The binder covered a surface of the bacterial ribonuclease P protein component where strands and helices expose hydrophobic side chains among many arginines and lysines. The starting design was a helical minibinder of 70 residues. All structures and binding effects described here were computed and would need confirming by experiment.

Target sequence: MPSQCFSKVRRLRRRGEFKRVFDLALRTHGRFLSVLMAPNEMGASRLGIVASRKLGDAVRRNRAKRLIREVFRKSSPLLFKSAVDLVVIPRRELFDATYPSLENDFLSAVKRCVARLPADGTR

Starting binder: MTFDEFMKELKKKGIPEETVILFVLATGGRDAKALAKYLNISEELAKGLIKAFKEEFPDNAEEIEKELNQ

Folding the sequences together gives this model.
């Protein structure tokens, strides 16, 4: 495994993982990205990114994914008492964001999803 | 039919783009029968939608193929 300071080990990759997010997902829209969230019982939050070819070539799409992974790594664990699965869909406007504005947009979208989670009740 | 063209039709049914994206990924990008059931569309349209999704989201298409090759 390549060593990086933020490591991308918590990615959603398998069909079953996306299906679980689909079955439980709460949806919200930010200025720069959309977020879908479902609670998980895996002990760690997981991230999937769905970047359209309309964002640009592979270099631009990889930049968007890198920024989202960085924001996720730095901030999402502070908002959850339990681990979640997130799917993030960048908007084209993401490339116009400053890093702090992107981070705030992510946190705000996540908080709106968290506010709509049933309190312990989906068990 | 392109992904955008599919979305215009599905939005008329009240199905947002994010839901379509999740449904395609939940079916592993290959199970047109399941996708057709989730979206209440024909299996033929679901096959077309899966193809259009892979063209629109090439990175996810590549990830799907890697999962199948392990």
């Amino acid at each position: 495994m390549p060593s990086q300071c933020f490591s991308k080990v918590r990615r959603l990759r398998r069909r079953g993982e996306f299906k679980r997010v689909f079955d439980l997902a709460l949806r919200t829209h930010g200025r720069f990205l959309s977020v879908l969230m479902a609670p998980n019982e895996m002990g760690a939050s997981r991230l999937g990114i769905v970047a359209s070819r309309k964002l640009g070539d592979a270099v631009r799409r990889n930049r968007a994914k890198r920024l989202i992974r960085e924001v996720f790594r730095k901030s999402s664990p502070l908002l959850f008492k339990s681990a979640v699965d997130l799917v993030v869909i960048p908007r084209r406007e993401l490339f116009d964001a400053t890093y702090p504005s992107l981070e705030n947009d992510f946190l705000s979208a996540v908080k709106r999803c968290v506010a709509r989670l049933p309190a312990d009740g989906t068990r | 039919m392109t992904f955008d063209e599919f979305m215009k039709e599905l939005k008329k049914k009240g199905i947002p783009e994010e839901t379509v994206i999740l449904f395609v990924l939940a079916t592993g990008g290959r199970d047109a029968k399941a996708l057709a059931k989730y979206l209440n569309i024909s299996e033929e349209l679901a096959k077309g939608l899966i193809k259009a999704f892979k063209e629109e989201f090439p990175d996810n298409a590549e990830e799907i193929e890697k999962e199948l090759n392990q």

Each candidate was made from the best design so far, called the parent, and compared with it. Substitutions always refer to the binder.

## Candidate 1: F57I

Isoleucine replaced Phe57, a binder loop residue that lay against target Val50, Ala51 and Ser52. F57I was flagged as probably binding far more loosely than the parent. Ile57 still reached Val50 and Ser52 but lost Ala51, and the binder shifted. A branched side chain apparently covered this stretch less well than a flat ring.

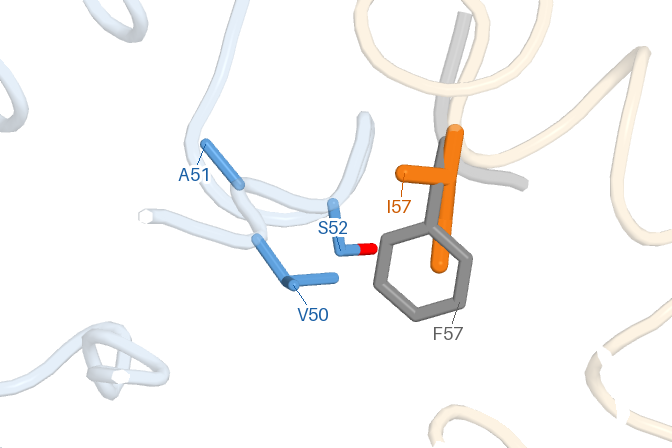
F57I beside target Val50, Ala51 and Ser52, with the old side chain gray, the new one orange and target residues blue. Each close-up shows one of several predicted models, with close polar atoms joined by dashes; the text goes by what most predictions agree on, which may be fewer bonds.

## Candidate 2: F23Y/E56D

Binder Phe23 in helix 2 touched target Phe22, while Glu56 in helix 4 hydrogen-bonded to target Ser52 and formed salt bridges with Arg53 and Lys54. Applied together, the substitutions yielded a looser predicted binder. Tyr23 kept its contact and Asp56 held Arg53, but the links to Ser52 and Lys54 disappeared. The acid's shorter reach may have been responsible, though neither change was tested alone.

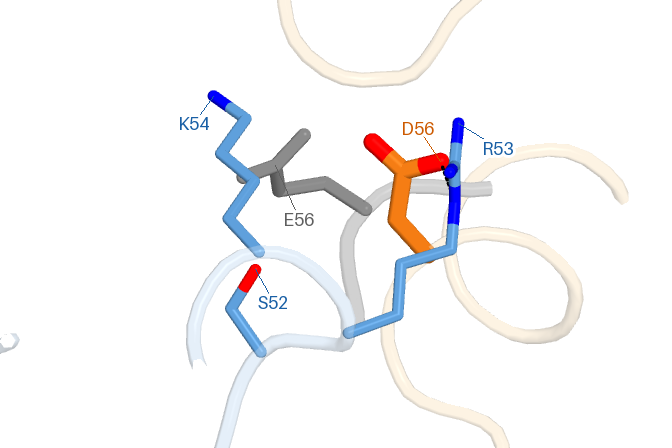
E56D with target Ser52, Arg53 and Lys54.

## Candidate 3: L25P

Leu25, in binder helix 2, only grazed target Phe18 and Val50. In the L25P variant, predicted recognition of the target was poorer. Pro25 made no lasting contact, and binder Phe23 came off target Phe22. Proline lacks the backbone hydrogen-bond donor that a helix uses, so it probably disturbed helix 2.

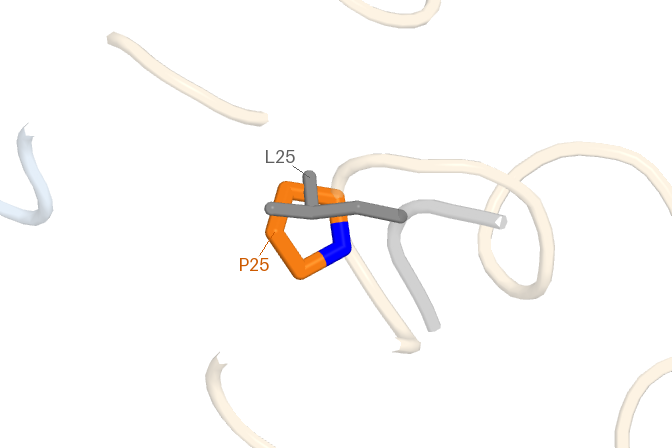
L25P, with the old binder superimposed on the new pose.

## Candidate 4: T19D

Thr19, also in binder helix 2, hydrogen-bonded to target Arg27. The prediction marked T19D as probably tighter than the parent. Asp19 formed a salt bridge with Arg27, a charge pairing that likely explained the gain. Elsewhere, target Arg15 gained a salt bridge with binder Glu67 but also came near the like charge of binder Arg30. T19D was carried forward.

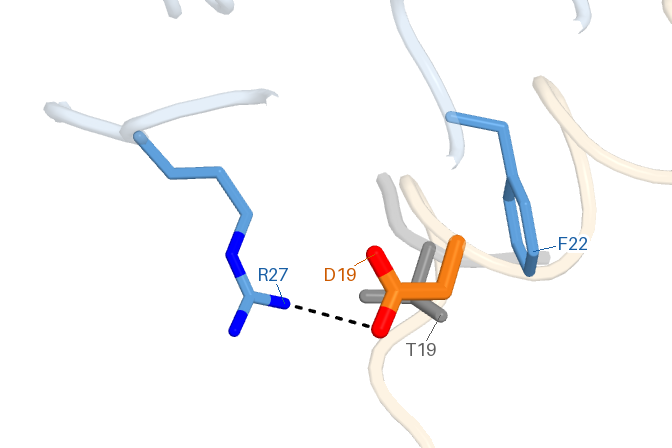
T19D with target Phe22 and Arg27.

## Candidate 5: E18S/D19I

Binder Glu18 and Asp19 both paired with target Arg27, and Glu18 also hydrogen-bonded to target His29 and rested on Leu36. E18S/D19I gave a binder expected to hold the target more loosely. Ser18 retained only Leu36, Ile19 met target Phe22, and the pose moved. The new hydrophobic contact seemingly could not make up for the lost polar ones.

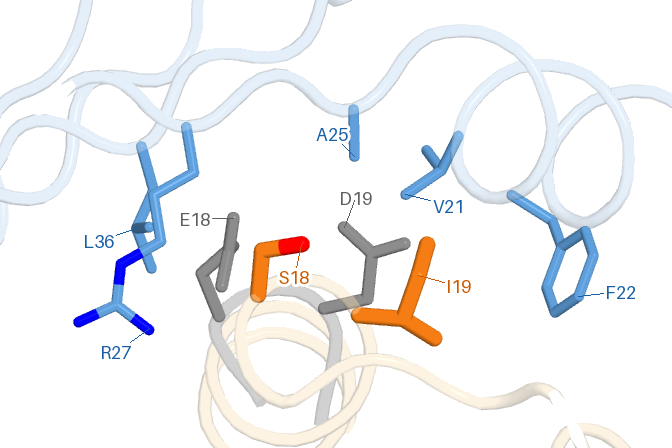
E18S/D19I near target Phe22, Arg27 and Leu36, with the old binder overlaid on the new pose.

## Candidate 6: N60L

Asn60, in binder helix 5, hydrogen-bonded to the backbone of target Ile49 and touched Val50. With leucine there, modelled recognition was far poorer. Leu60 kept Val50 but lost the hydrogen bond, the binder shifted, and its Leu22 left target Phe22, Leu36 and Val87. That bond, which a leucine side chain cannot make, may have helped position the whole binder.

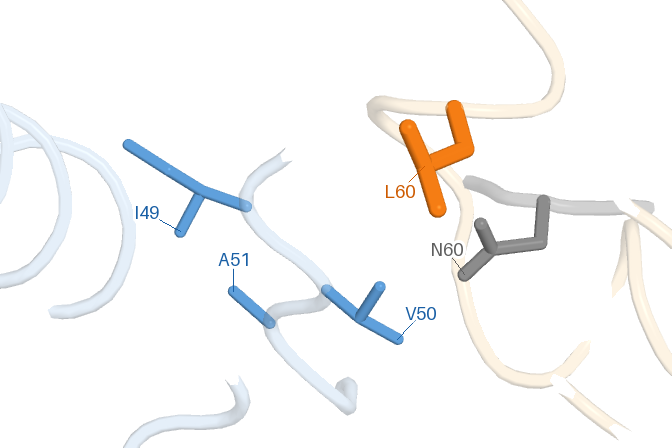
N60L with target Ile49, Val50 and Ala51.

## Candidate 7: D59G/E63K

In binder helix 5, Asp59 formed salt bridges with target Arg61 and Lys65, whereas Glu63 had no stable partner. D59G/E63K was flagged as probably much looser than the parent. Neither new residue engaged the target, and binder Pro58 lost target Arg53. The missing salt bridges were a plausible cause, although glycine's flexibility or lysine's positive charge could have contributed.

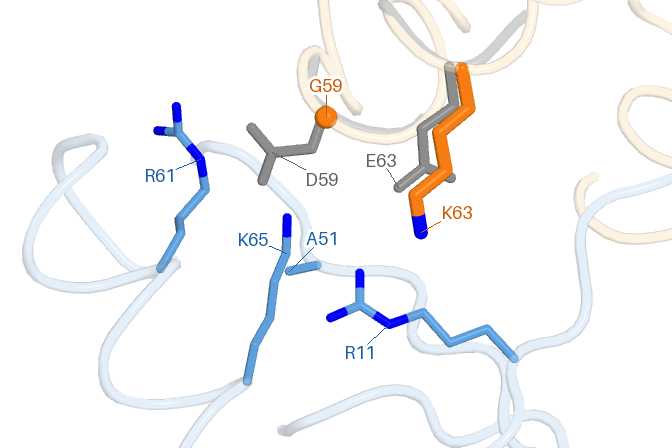
D59G/E63K with target Arg11, Arg61 and Lys65.

## Candidate 8: L22E/A26R

From binder helix 2, Leu22 nestled among target Val21, Phe22, Leu36 and Val87, and Ala26 touched target Phe18 and Lys19. The two substitutions yielded a far looser binder in the prediction. In a shifted pose, Glu22 kept only Phe22 and Leu36, while Arg26 reached target Leu12 and Val21 and paired with Asp85. Putting a charge in a hydrophobic patch was probably costly, and the bulky arginine may also have displaced the helix.

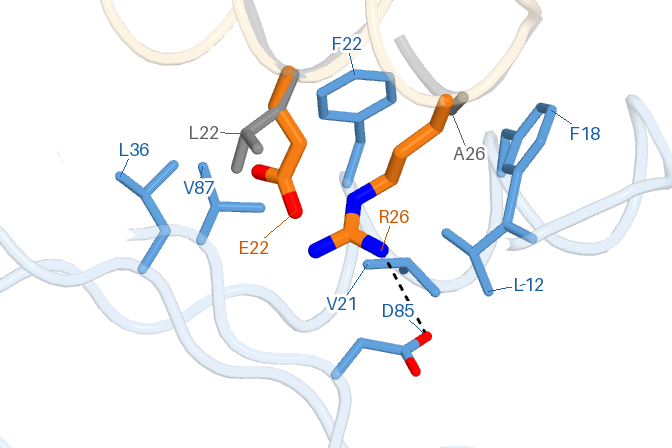
L22E/A26R near target Phe18, Phe22, Leu36 and Asp85, with the old binder overlaid on the new pose.

## Candidate 9: E18D/Y38Q

Binder Glu18 contacted target Arg27, His29 and Leu36, and Tyr38 in binder helix 3 leaned on target Phe22. In this variant, computed recognition was poorer. Asp18 touched target Leu36 and Ile89 but missed Arg27 and His29, and Gln38 only brushed Phe22. The shorter acid, the missing ring or both could have been responsible.

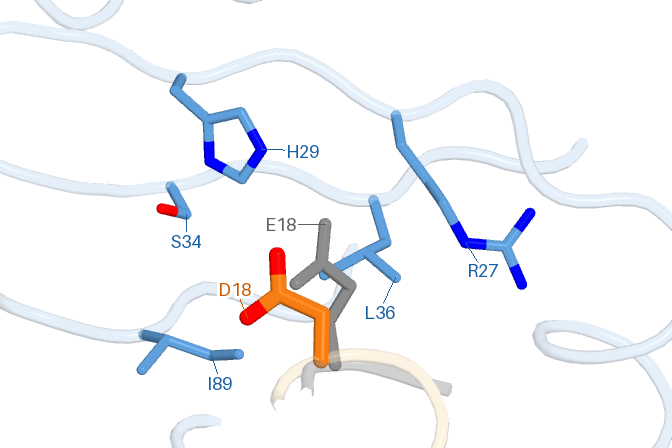
E18D with target Arg27, His29, Leu36 and Ile89.

## Candidate 10: G48E

Gly48, in binder helix 4, had no persistent contact with the target. G48E was predicted to be about indistinguishable from the parent and was not kept. Glu48 found no partner either, which probably explained the tolerance.

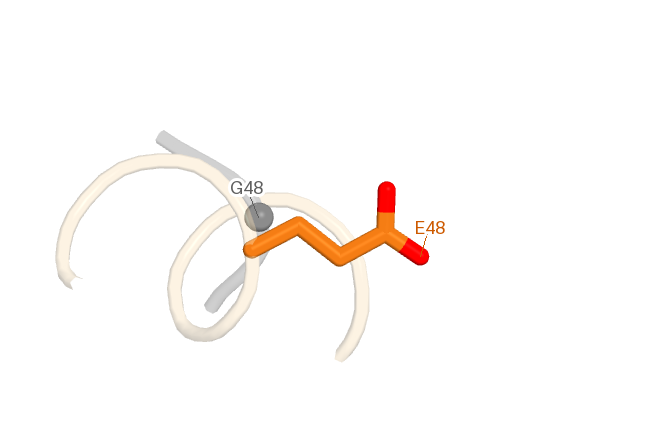
The G48E substitution in the binder.

## Candidate 11: F57M/E67R

Binder Phe57 covered target Val50, Ala51 and Ser52, and Glu67 in binder helix 5 paired with target Arg15. Applied to the parent, F57M/E67R loosened predicted binding. Met57 lost Ala51, as isoleucine had, while Arg67 lay against target Arg13 and hydrogen-bonded to its backbone. Losing the ring may have mattered, but its effect could not be separated from the charge reversal.

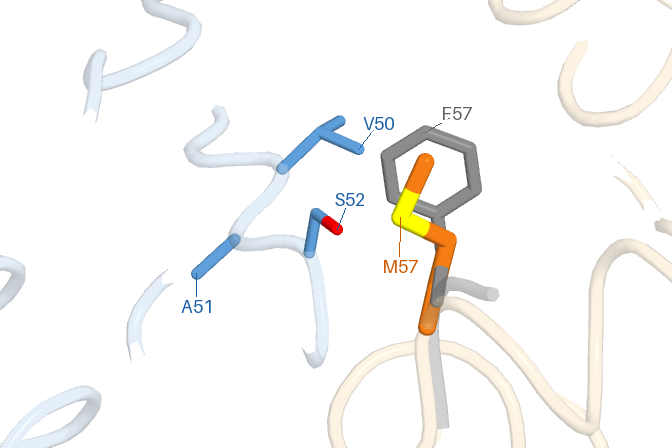
F57M with target Val50, Ala51 and Ser52.

## Candidate 12: E67K

This time binder Glu67, the partner of target Arg15, was changed alone. In the E67K variant, recognition was predicted to be poorer. Lys67 lost the salt bridge and sat against target Arg13, suggesting that a positive charge was unwelcome beside these arginines.

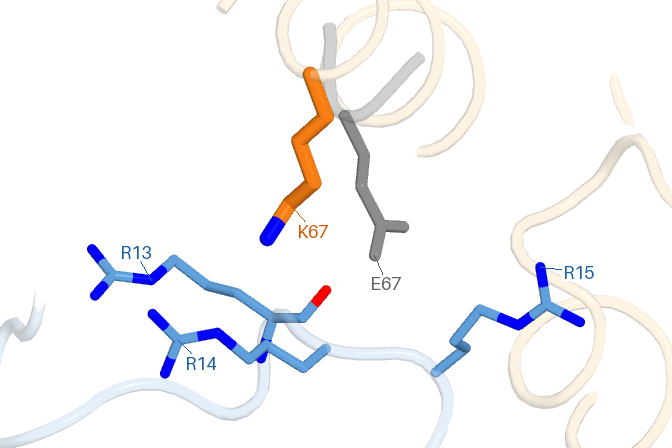
E67K with target Arg13, Arg14 and Arg15.

## Candidate 13: A26G/N60Q

Binder Ala26 rested on target Phe18 and Lys19, while binder Asn60 bonded to the target's Ile49 backbone and touched Val50. A26G/N60Q was flagged as probably tighter than the parent in the model, and both substitutions were carried forward.

Unlike leucine, Gln60 preserved the hydrogen bond along with the Val50 contact. Gly26 only skimmed the target, and binder Leu22 gained target Phe18, although binder Ile21 lost Val50 and Glu67 lost its salt bridge. The smaller residue at 26 or the longer amide at 60 may have let the binder settle better, but neither was tested alone.

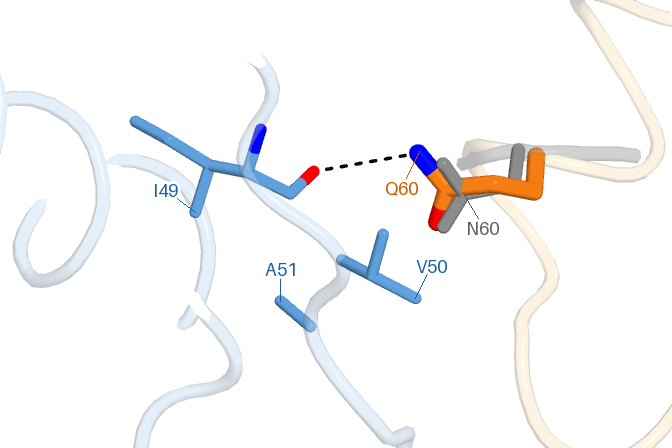
N60Q with target Ile49, Val50 and Ala51.

## Candidate 14: T27S/G29L

Thr27 in binder helix 2 lightly touched target Arg15, and Gly29 in the following loop had no regular contact. T27S/G29L yielded a binder computed to be looser. The new residues met the target no more than the old ones, while binder Pro58 lost target Arg53 and binder Arg30 moved away from Arg15. The contacts offered no clear explanation.

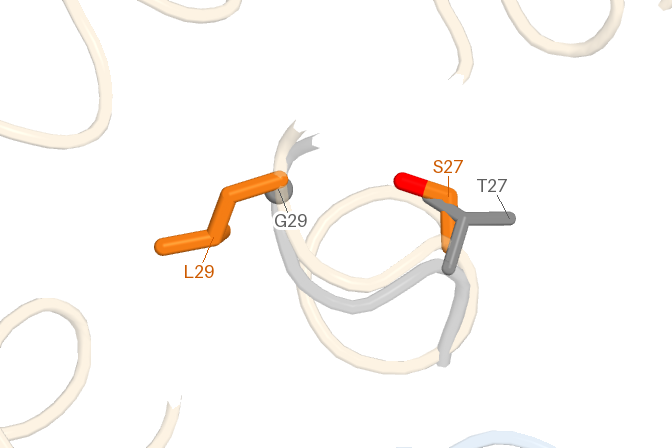
The T27S/G29L substitutions in the binder.

## Candidate 15: V24I/Y38F

Val24 in binder helix 2 made no sustained contact, and binder Tyr38 lay against target Phe22. In the V24I/Y38F variant, predicted recognition was essentially intact, and the parent was retained. Ile24 stayed off the target and Phe38 still met Phe22, suggesting that the tyrosine hydroxyl was dispensable.

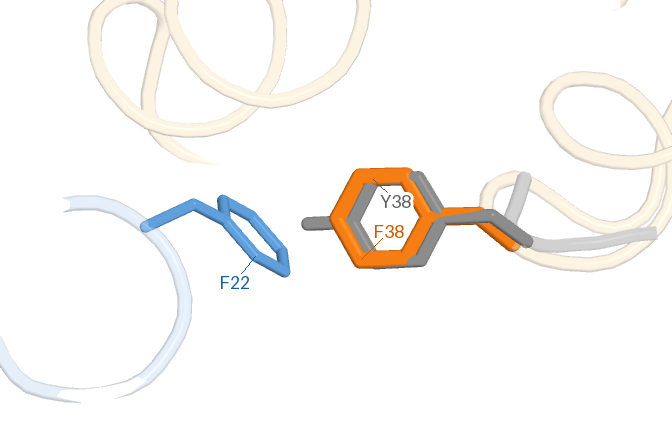
Y38F with target Phe22.

## Candidate 16: Y38V

Valine replaced binder Tyr38, whose side chain touched target Phe22. The prediction flagged Y38V as probably far looser than the parent. Val38 no longer engaged the target, and binder Leu22 lost target Phe18. Taken with the glutamine and phenylalanine variants, this suggested that position 38 needed an aromatic ring to reach Phe22 well.

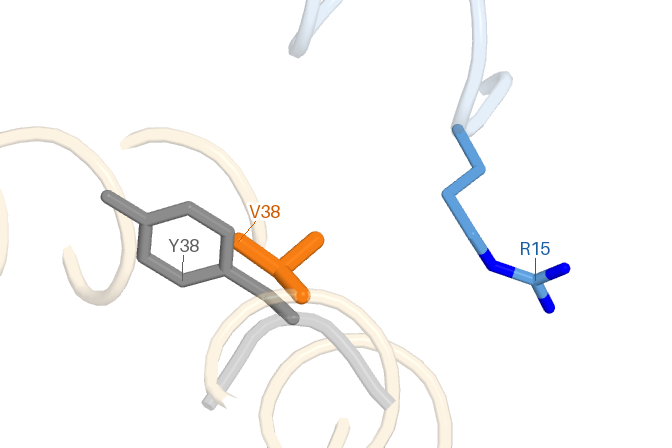
Y38V with target Arg15, the old binder superimposed on the new pose.

## The resulting design

The best design was candidate 13, carrying T19D/A26G/N60Q, and its predicted binding was far better than that of the start. Its interface was modelled with confidence.

Final binder: MTFDEFMKELKKKGIPEEDVILFVLGTGGRDAKALAKYLNISEELAKGLIKAFKEEFPDQAEEIEKELNQ

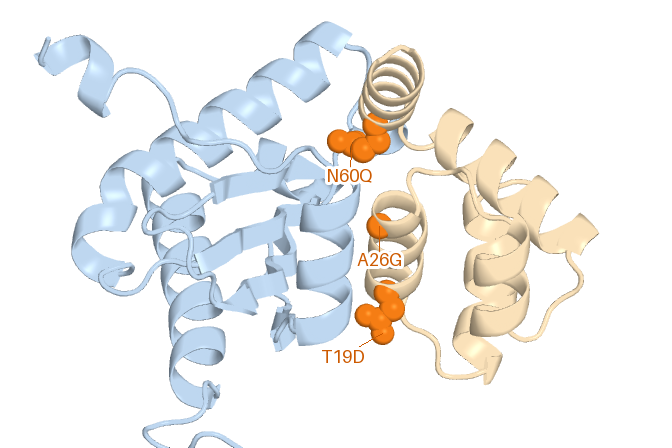
The whole final complex, with the target pale blue, the binder pale orange and side chains that differ from the start as orange spheres.

## What the target wants

The predictions favored a hydrophobic center surrounded by acidic residues. At that center, binder Leu22 filled the patch formed by target Phe18, Val21, Phe22, Leu36 and Val87, supported by Phe23 and an aromatic ring at binder position 38. Binder Phe57 suited the target stretch from Val50 to Ser52, and an amide at position 60 supplied the hydrogen bond to the target's Ile49 backbone. Glutamine there did best, in combination with glycine at 26.

Around the center, the favored binder acids were Glu18 by target His29, Asp19 by Arg27, Glu56 by Ser52 and Lys54, and Asp59 by Arg61 and Lys65.

Single substitutions argued against proline at binder position 25, branched aliphatic residues at 38 or 57, leucine at 60 and a positive charge at 67. With less certainty, since the changes came in pairs, the predictions also disfavored shortening Glu18 or Glu56, removing the interface acids, and placing a charge at 22 or a bulky residue at 26.